Mutating a minibinder against a Treponema DUF5071 protein

The target is a DUF5071 domain-containing protein from Treponema sp.

Target sequence: MARKIMPYEEYISKLSWHRTESEQKEAIRFLTQAPDWDFSNCIRKSSKDIWENLVAVIKKRSYEEKVQLAGELLYLLMDLNWPGALQALGILKGIRKEDILPPLESALKSACLEKDGNWLSYLYELVVHFELSDSDFKEITLGKIIALKDW

Starting minibinder: GGRHKARSLVAQLRELAKDPNYDKAEFAGLLAELERVVGRMTSLADLEDMIAITEEYPPNPGNKASLPVLRKRVAELRAQ

Modelled complex:
Amino acid sequence: MARKIMPYEEYISKLSWHRTESEQKEAIRFLTQAPDWDFSNCIRKSSKDIWENLVAVIKKRSYEEKVQLAGELLYLLMDLNWPGALQALGILKGIRKEDILPPLESALKSACLEKDGNWLSYLYELVVHFELSDSDFKEITLGKIIALKDW
Amino acid sequence: GGRHKARSLVAQLRELAKDPNYDKAEFAGLLAELERVVGRMTSLADLEDMIAITEEYPPNPGNKASLPVLRKRVAELRAQ
């Protein structure tokens, strides 16, 4: 009997809290080791119940994949009570300054445009972590971020 | 006021409690800070959103401790 290989979307669905622990562990193992799967739809196109396990998979993937996914991880900082958000913050702190700057500035711009002071405050923790100054940014200033953030 | 720290504190309590041998003094300290921060919150919408998200999680001792704190504050604001 041929071994069944399920579509990646089926493994992503097994990351859900609503699946058995065995199914979740199988999905994490498979997605961690899969050689060519597309993360392009990962966090924003999925539901909160898979996010913690999905971030656990991302943590185990390559450095280059983490950089490619930095925008998705930064989105999770909109609410640190969201599943996987604290872990996403940890992953982001491990990305080199030069690699995090483009997606971080993009997230800061979006948060400023939306006037999302809570998201800005959590993103600002990365500004502090990386010791960023106005000279690091192309389009925004720290003054605007500080004026709009909640704390 | 105060909503910006509360979400992080709920998350920290939940994360700490994942270790079955978690530091009880650290947990108590985080919970006391959550009580102080939540006691200053005035937005029912923020509190109810936090409760809804926290209730979706699988069972966790941090969430079990956090939810009564959030619910008490909602009740206080609704009585005003």

Every structure and outcome here is a computational prediction, and none comes from an assay.

The first variant is S8W, in the binder's first helix. In this model, it appears to leave binding no better or worse. Serine only grazes target L80 and Y122, whereas tryptophan rests against target L80, L86 and L89. The extra hydrophobic contact brings no clear benefit, so the starting sequence remains the working design.

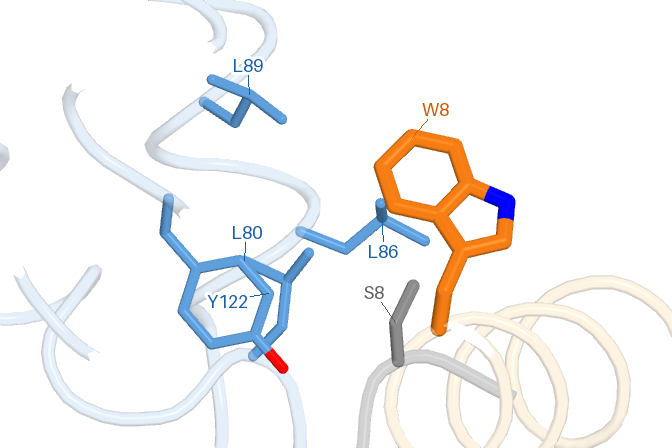
S8W beside target L80, L86, L89 and Y122, with the old side chain gray, the new one orange and target residues blue. Here and below, any dashes link polar atoms that lie close in one sampled model; the text counts only contacts that most of the models share.

In the presence of A11R/E15D, also in helix 1, predicted binding is greatly diminished. Binder A11 normally sits against target L86 and E15 hydrogen-bonds to target Q87, but the variant cannot be placed reliably. Arginine may be too bulky, or aspartate too short.

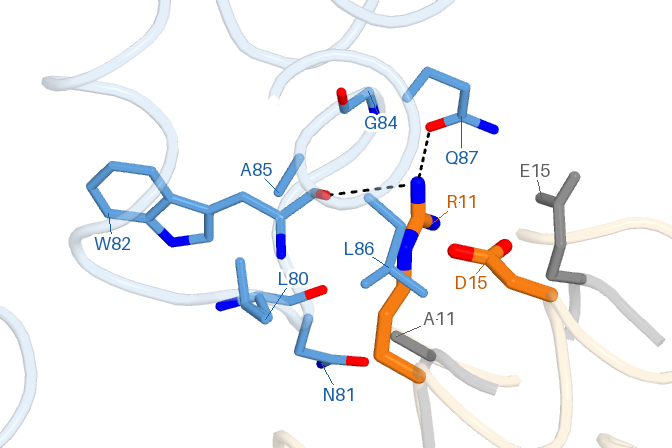
A11R/E15D among target residues including N81, L86 and Q87.

Judged against the working design, I53V in helix 3 improves predicted binding. Valine lies against target N81 and W82 just as isoleucine does, so the contacts don't explain the gain, though the smaller side chain may fit more easily. I53V is carried forward.

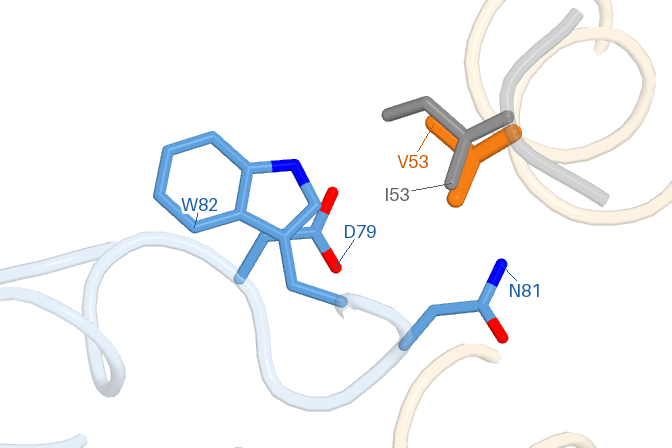
I53V with target D79, N81 and W82.

With E15Q/M50I, in helices 1 and 3, the binder is expected to grip the target better. Glutamine keeps the hydrogen bond to target Q87 while removing a negative charge near target E52. Binder position 50 only brushes target N81 either way, and binder V10 eases away from that asparagine. Reduced repulsion is a plausible explanation, but neither mutation is tested alone. Both join the working design.

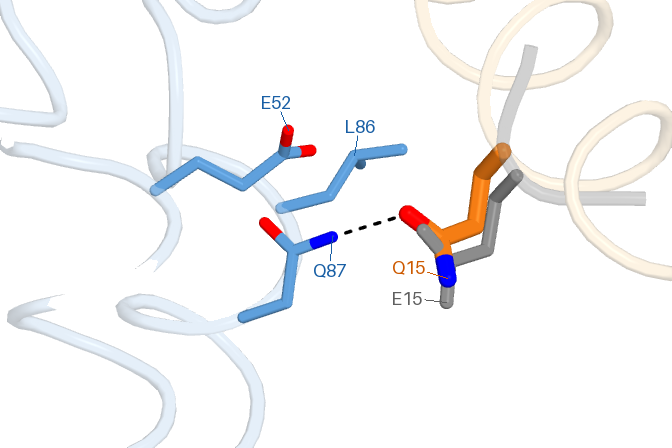
E15Q with target E52, L86 and Q87.

Against the target, the helix 1 variant Q12N/R14Q is predicted to perform far worse than the working design. No convincing bound arrangement emerges. Binder Q12 hardly meets target L86, whereas R14 hydrogen-bonds to the backbone and side chain of target N81. Losing arginine's reach is the likelier problem, although the pair leaves that open.

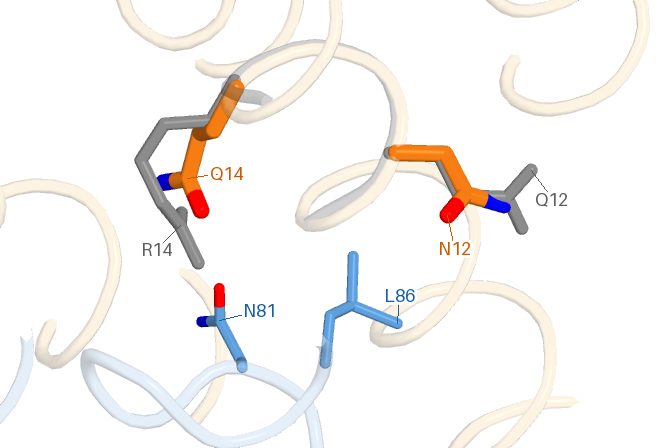
Q12N/R14Q laid onto the earlier design's pose, with target N81 and L86.

In this model, Y57H, in the loop after helix 3, appears to leave the binder much worse at binding. Histidine still leans on target W17 and P83, but loses tyrosine's hydrogen bonding to the backbone of target N81 and W82. Added contact between binder R7 and target D79 does not compensate. Tyrosine's hydroxyl seems to matter here.

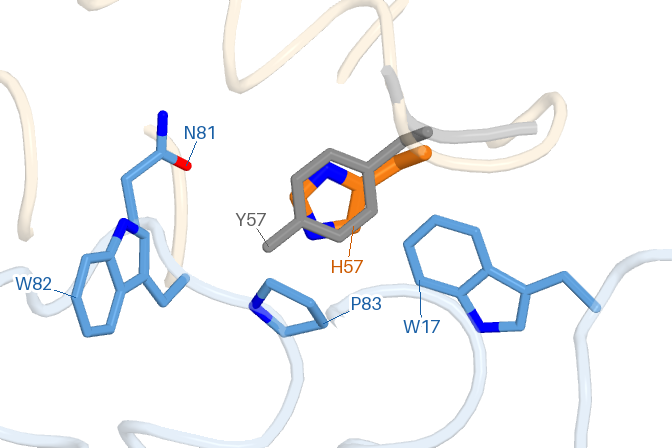
Y57H with target W17, N81, W82 and P83.

In the presence of Q12M/P58Y, computed binding falls sharply. Binder Q12 is peripheral, while loop residue P58 rests on target W17, and the variant has no dependable placement. Tyrosine may crowd that tryptophan or loosen a loop that proline stiffens, though a contribution from methionine cannot be excluded.

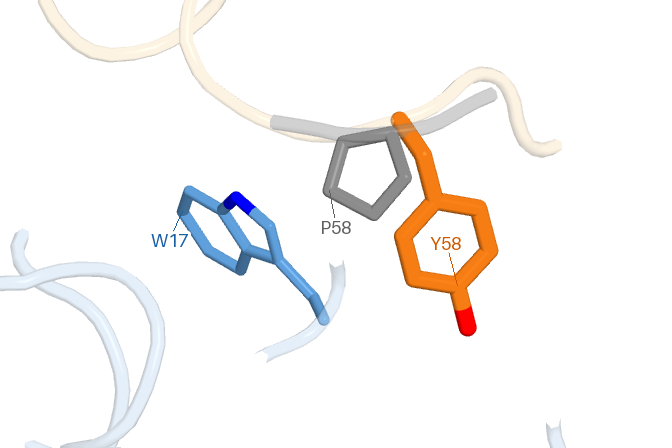
P58Y laid onto the earlier design's pose, beside target W17.

Compared with the working design, G29A/A75E brings essentially no change in predicted binding. These positions, in binder helices 2 and 4, make no lasting contact with the target before or after mutation. Neither change is kept.

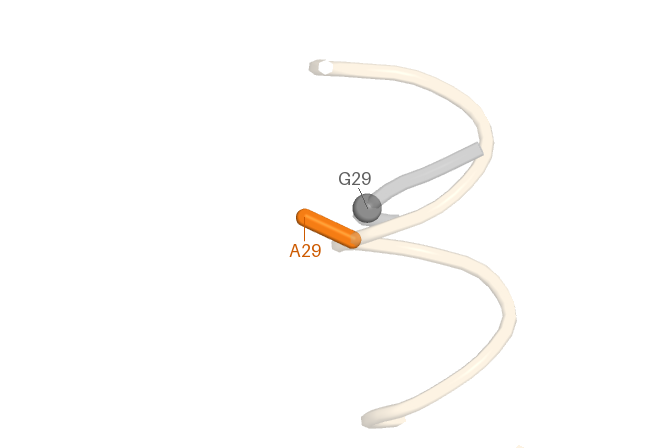
G29A, with no target residue close enough to draw.

With S8K/Y57Q, the binder's modelled grip is far weaker. The variant finds no clear seat on the target. Binder S8 has little contact to lose, but glutamine at 57 gives up the ring that meets target W17 and P83, along with the hydroxyl. Given Y57H, suspicion falls mainly on that change.

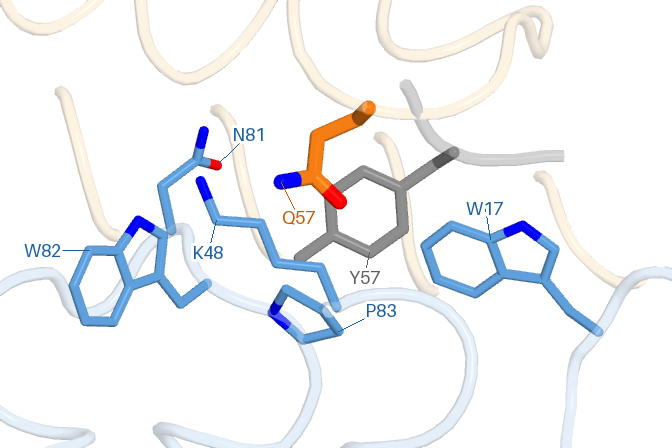
Y57Q with target W17, K48, N81, W82 and P83.

The T54V variant, in helix 3, is predicted to perform far worse than the working design. Threonine hydrogen-bonds to target N81. Valine is nearly the same size but has a methyl in place of the hydroxyl, and the complex becomes uncertain. This suggests that the site needs a polar partner for the asparagine.

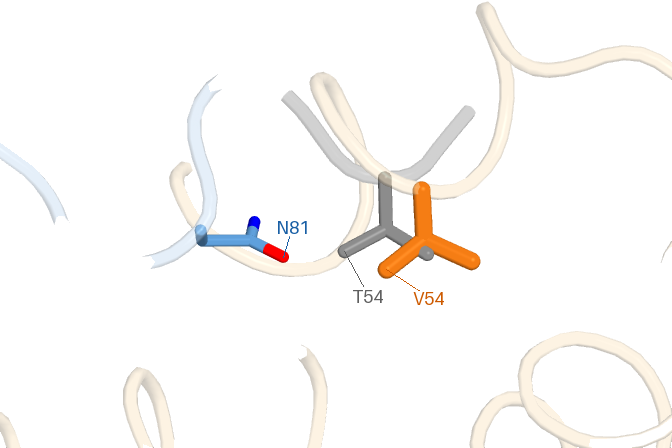
T54V beside target N81.

In this model, E56W/Y57E appears to weaken binding severely. The pair removes binder E56's salt bridge to target K48 as well as Y57's ring and hydroxyl, and no trustworthy complex results. Either loss could matter, and a charged glutamate seems poorly suited to the nonpolar faces of target W17 and P83.

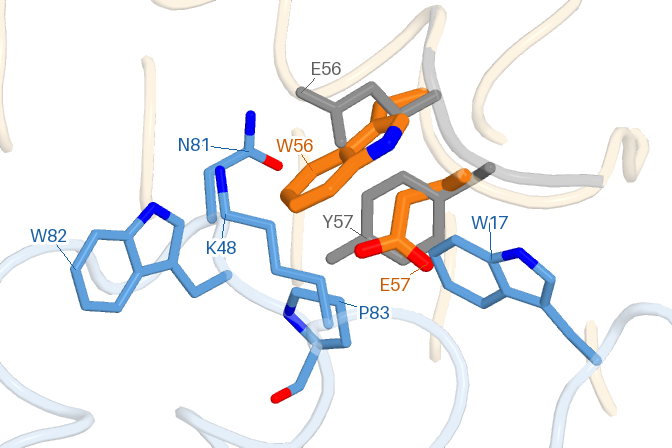
E56W/Y57E laid onto the earlier design's pose, with target W17, K48, N81, W82 and P83.

In the presence of V10A/A11L, in helix 1, predicted binding is much diminished. Binder V10 only skims target N81 in the working design, while A11 fits against target L86. The variant's placement is unresolved. As with A11R, a larger residue at 11 may not fit, but in both cases a second mutation clouds the reading.

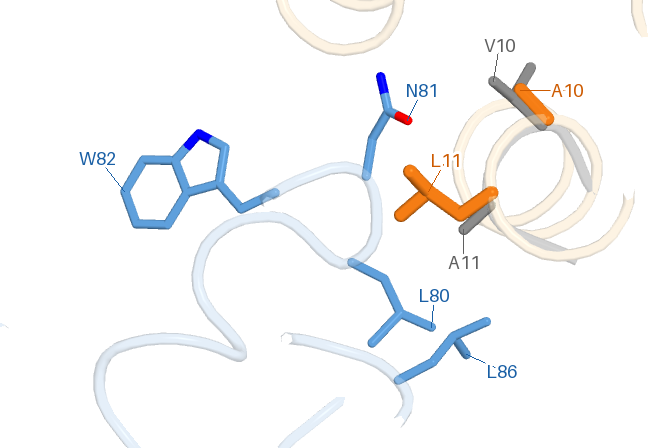
V10A/A11L laid onto the earlier design's pose, with target L80, N81, W82 and L86.

Judged against the working design, R7M/R14N in helix 1 greatly reduces predicted binding. Binder R7 forms a salt bridge with target D79 and lies against target N81, to which R14 hydrogen-bonds. With both arginines replaced, the model settles on no reliable complex. Shortening residue 14 is again a suspect, though not an isolated one.

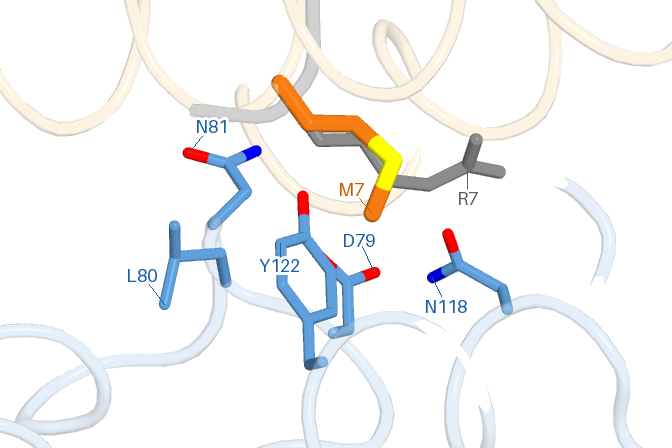
R7M with target D79, L80, N81, N118 and Y122.

With G29A/Y57H, the binder is expected to hold the target far less well. Position 29 stays out of the interface, and histidine again touches target W17 and P83 without tyrosine's backbone hydrogen bonding. Binder H4 gains contacts with target N118 and D150, but the result resembles Y57H alone.

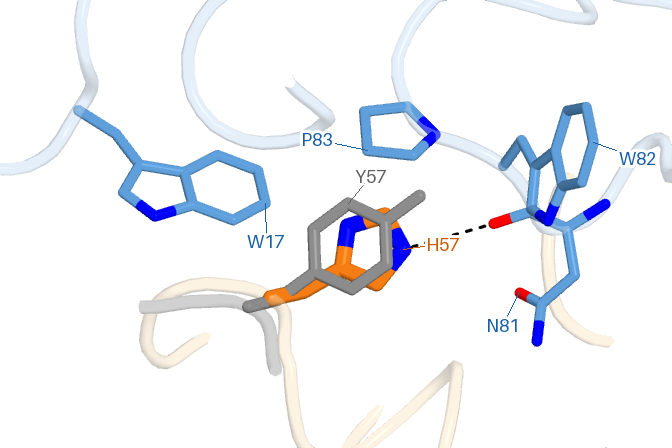
Y57H beside target W17, N81, W82 and P83.

Against the target, the R7S/S8K variant is predicted to perform far better than the working design. Serine gives up the salt bridge to target D79 and makes only glancing contact, while lysine lies along target L80 and forms a salt bridge with target E125. Lysine suits such a spot, with a hydrocarbon stem for the leucine and a positive tip for the glutamate.

Nearby, binder R3 trades its salt bridge with target D150 for a backbone hydrogen bond, and binder H4 gains a backbone hydrogen bond to target N118 and contact with target S121. Binder D49 also no longer sits near the like charge of target D79. The small serine may let the helix settle while lysine anchors it, but their contributions cannot be separated. Both are carried forward.

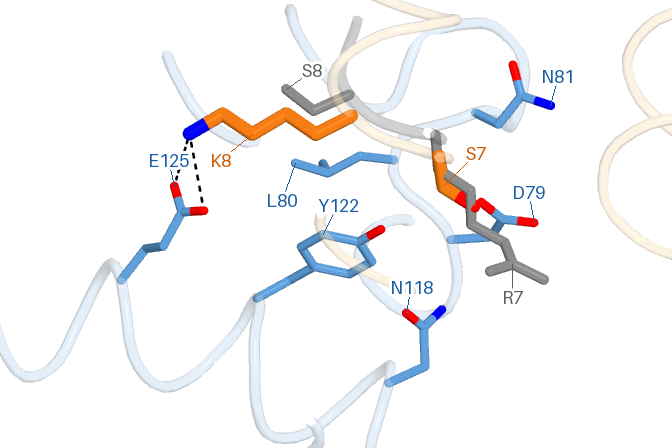
R7S/S8K with target D79, L80, N81, N118, Y122 and E125.

In this model, S7L/V10S appears to leave the binder far worse at binding. Binder S7 sits lightly beside target D79, L80, N81 and Y122, and V10 is by now back against N81. The variant cannot be positioned with confidence. Leucine might crowd the first site, or serine might sacrifice useful packing at the second.

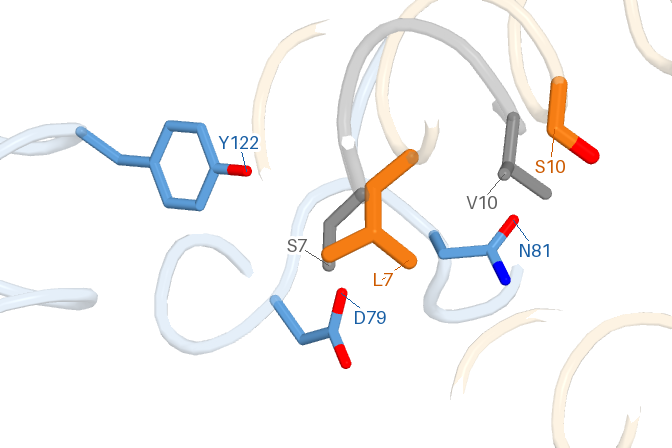
S7L/V10S with target D79, N81 and Y122.

In the presence of the loop mutation P58A, computed binding drops steeply. Alanine loses proline's contact with target W17. Farther away, backbone hydrogen bonds disappear between binder R3 and target D150, and between binder H4 and target N118 and D150. Proline may therefore help position the whole binder as well as cover the tryptophan.

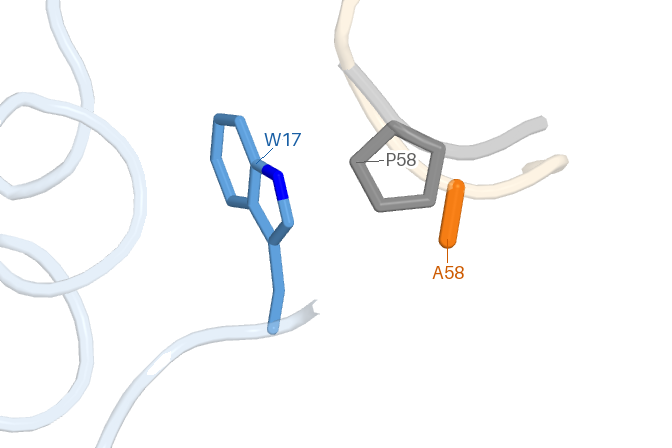
P58A beside target W17.

The best design overall carries R7S/S8K/E15Q/M50I/I53V. It is predicted to bind far better than the start, with a confidently modelled interface.

Final sequence: GGRHKASKLVAQLRQLAKDPNYDKAEFAGLLAELERVVGRMTSLADLEDIIAVTEEYPPNPGNKASLPVLRKRVAELRAQ

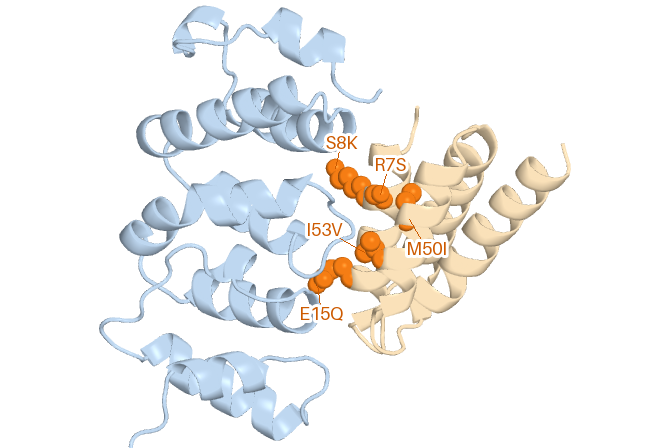
The final complex, with the target pale blue, the binder pale orange and side chains that differ from the start as orange spheres.

The predictions favor a binder that surrounds target N81 with hydrogen-bonding partners and covers the neighboring rings. The clearest evidence supports a small hydroxyl-bearing residue at binder position 54, tyrosine at 57 for target W17, P83 and the N81 backbone, and proline at 58 against W17. Valine is preferred to isoleucine at 53, beside target W82. A long hydrogen-bond donor such as binder R14 also looks valuable, on evidence from paired mutations.

Along helix 1, again judging from pairs, the predictions favor small residues at 7 and 11, lysine at 8 for target L80 and E125, and neutral glutamine at 15 for target Q87. In the final model, binder H4 engages the target patch around Y122 and D150, while binder R3, K18 and E56 pair with the opposite charges of target D79, E52 and K48.

The predictions argue against removing the hydroxyl at binder position 54 or replacing Y57 or P58. More tentatively, they disfavor bulk at 11, a shorter residue at 14 and a negative charge beside target E52. Extra hydrophobic contact alone, as S8W shows, need not improve predicted binding.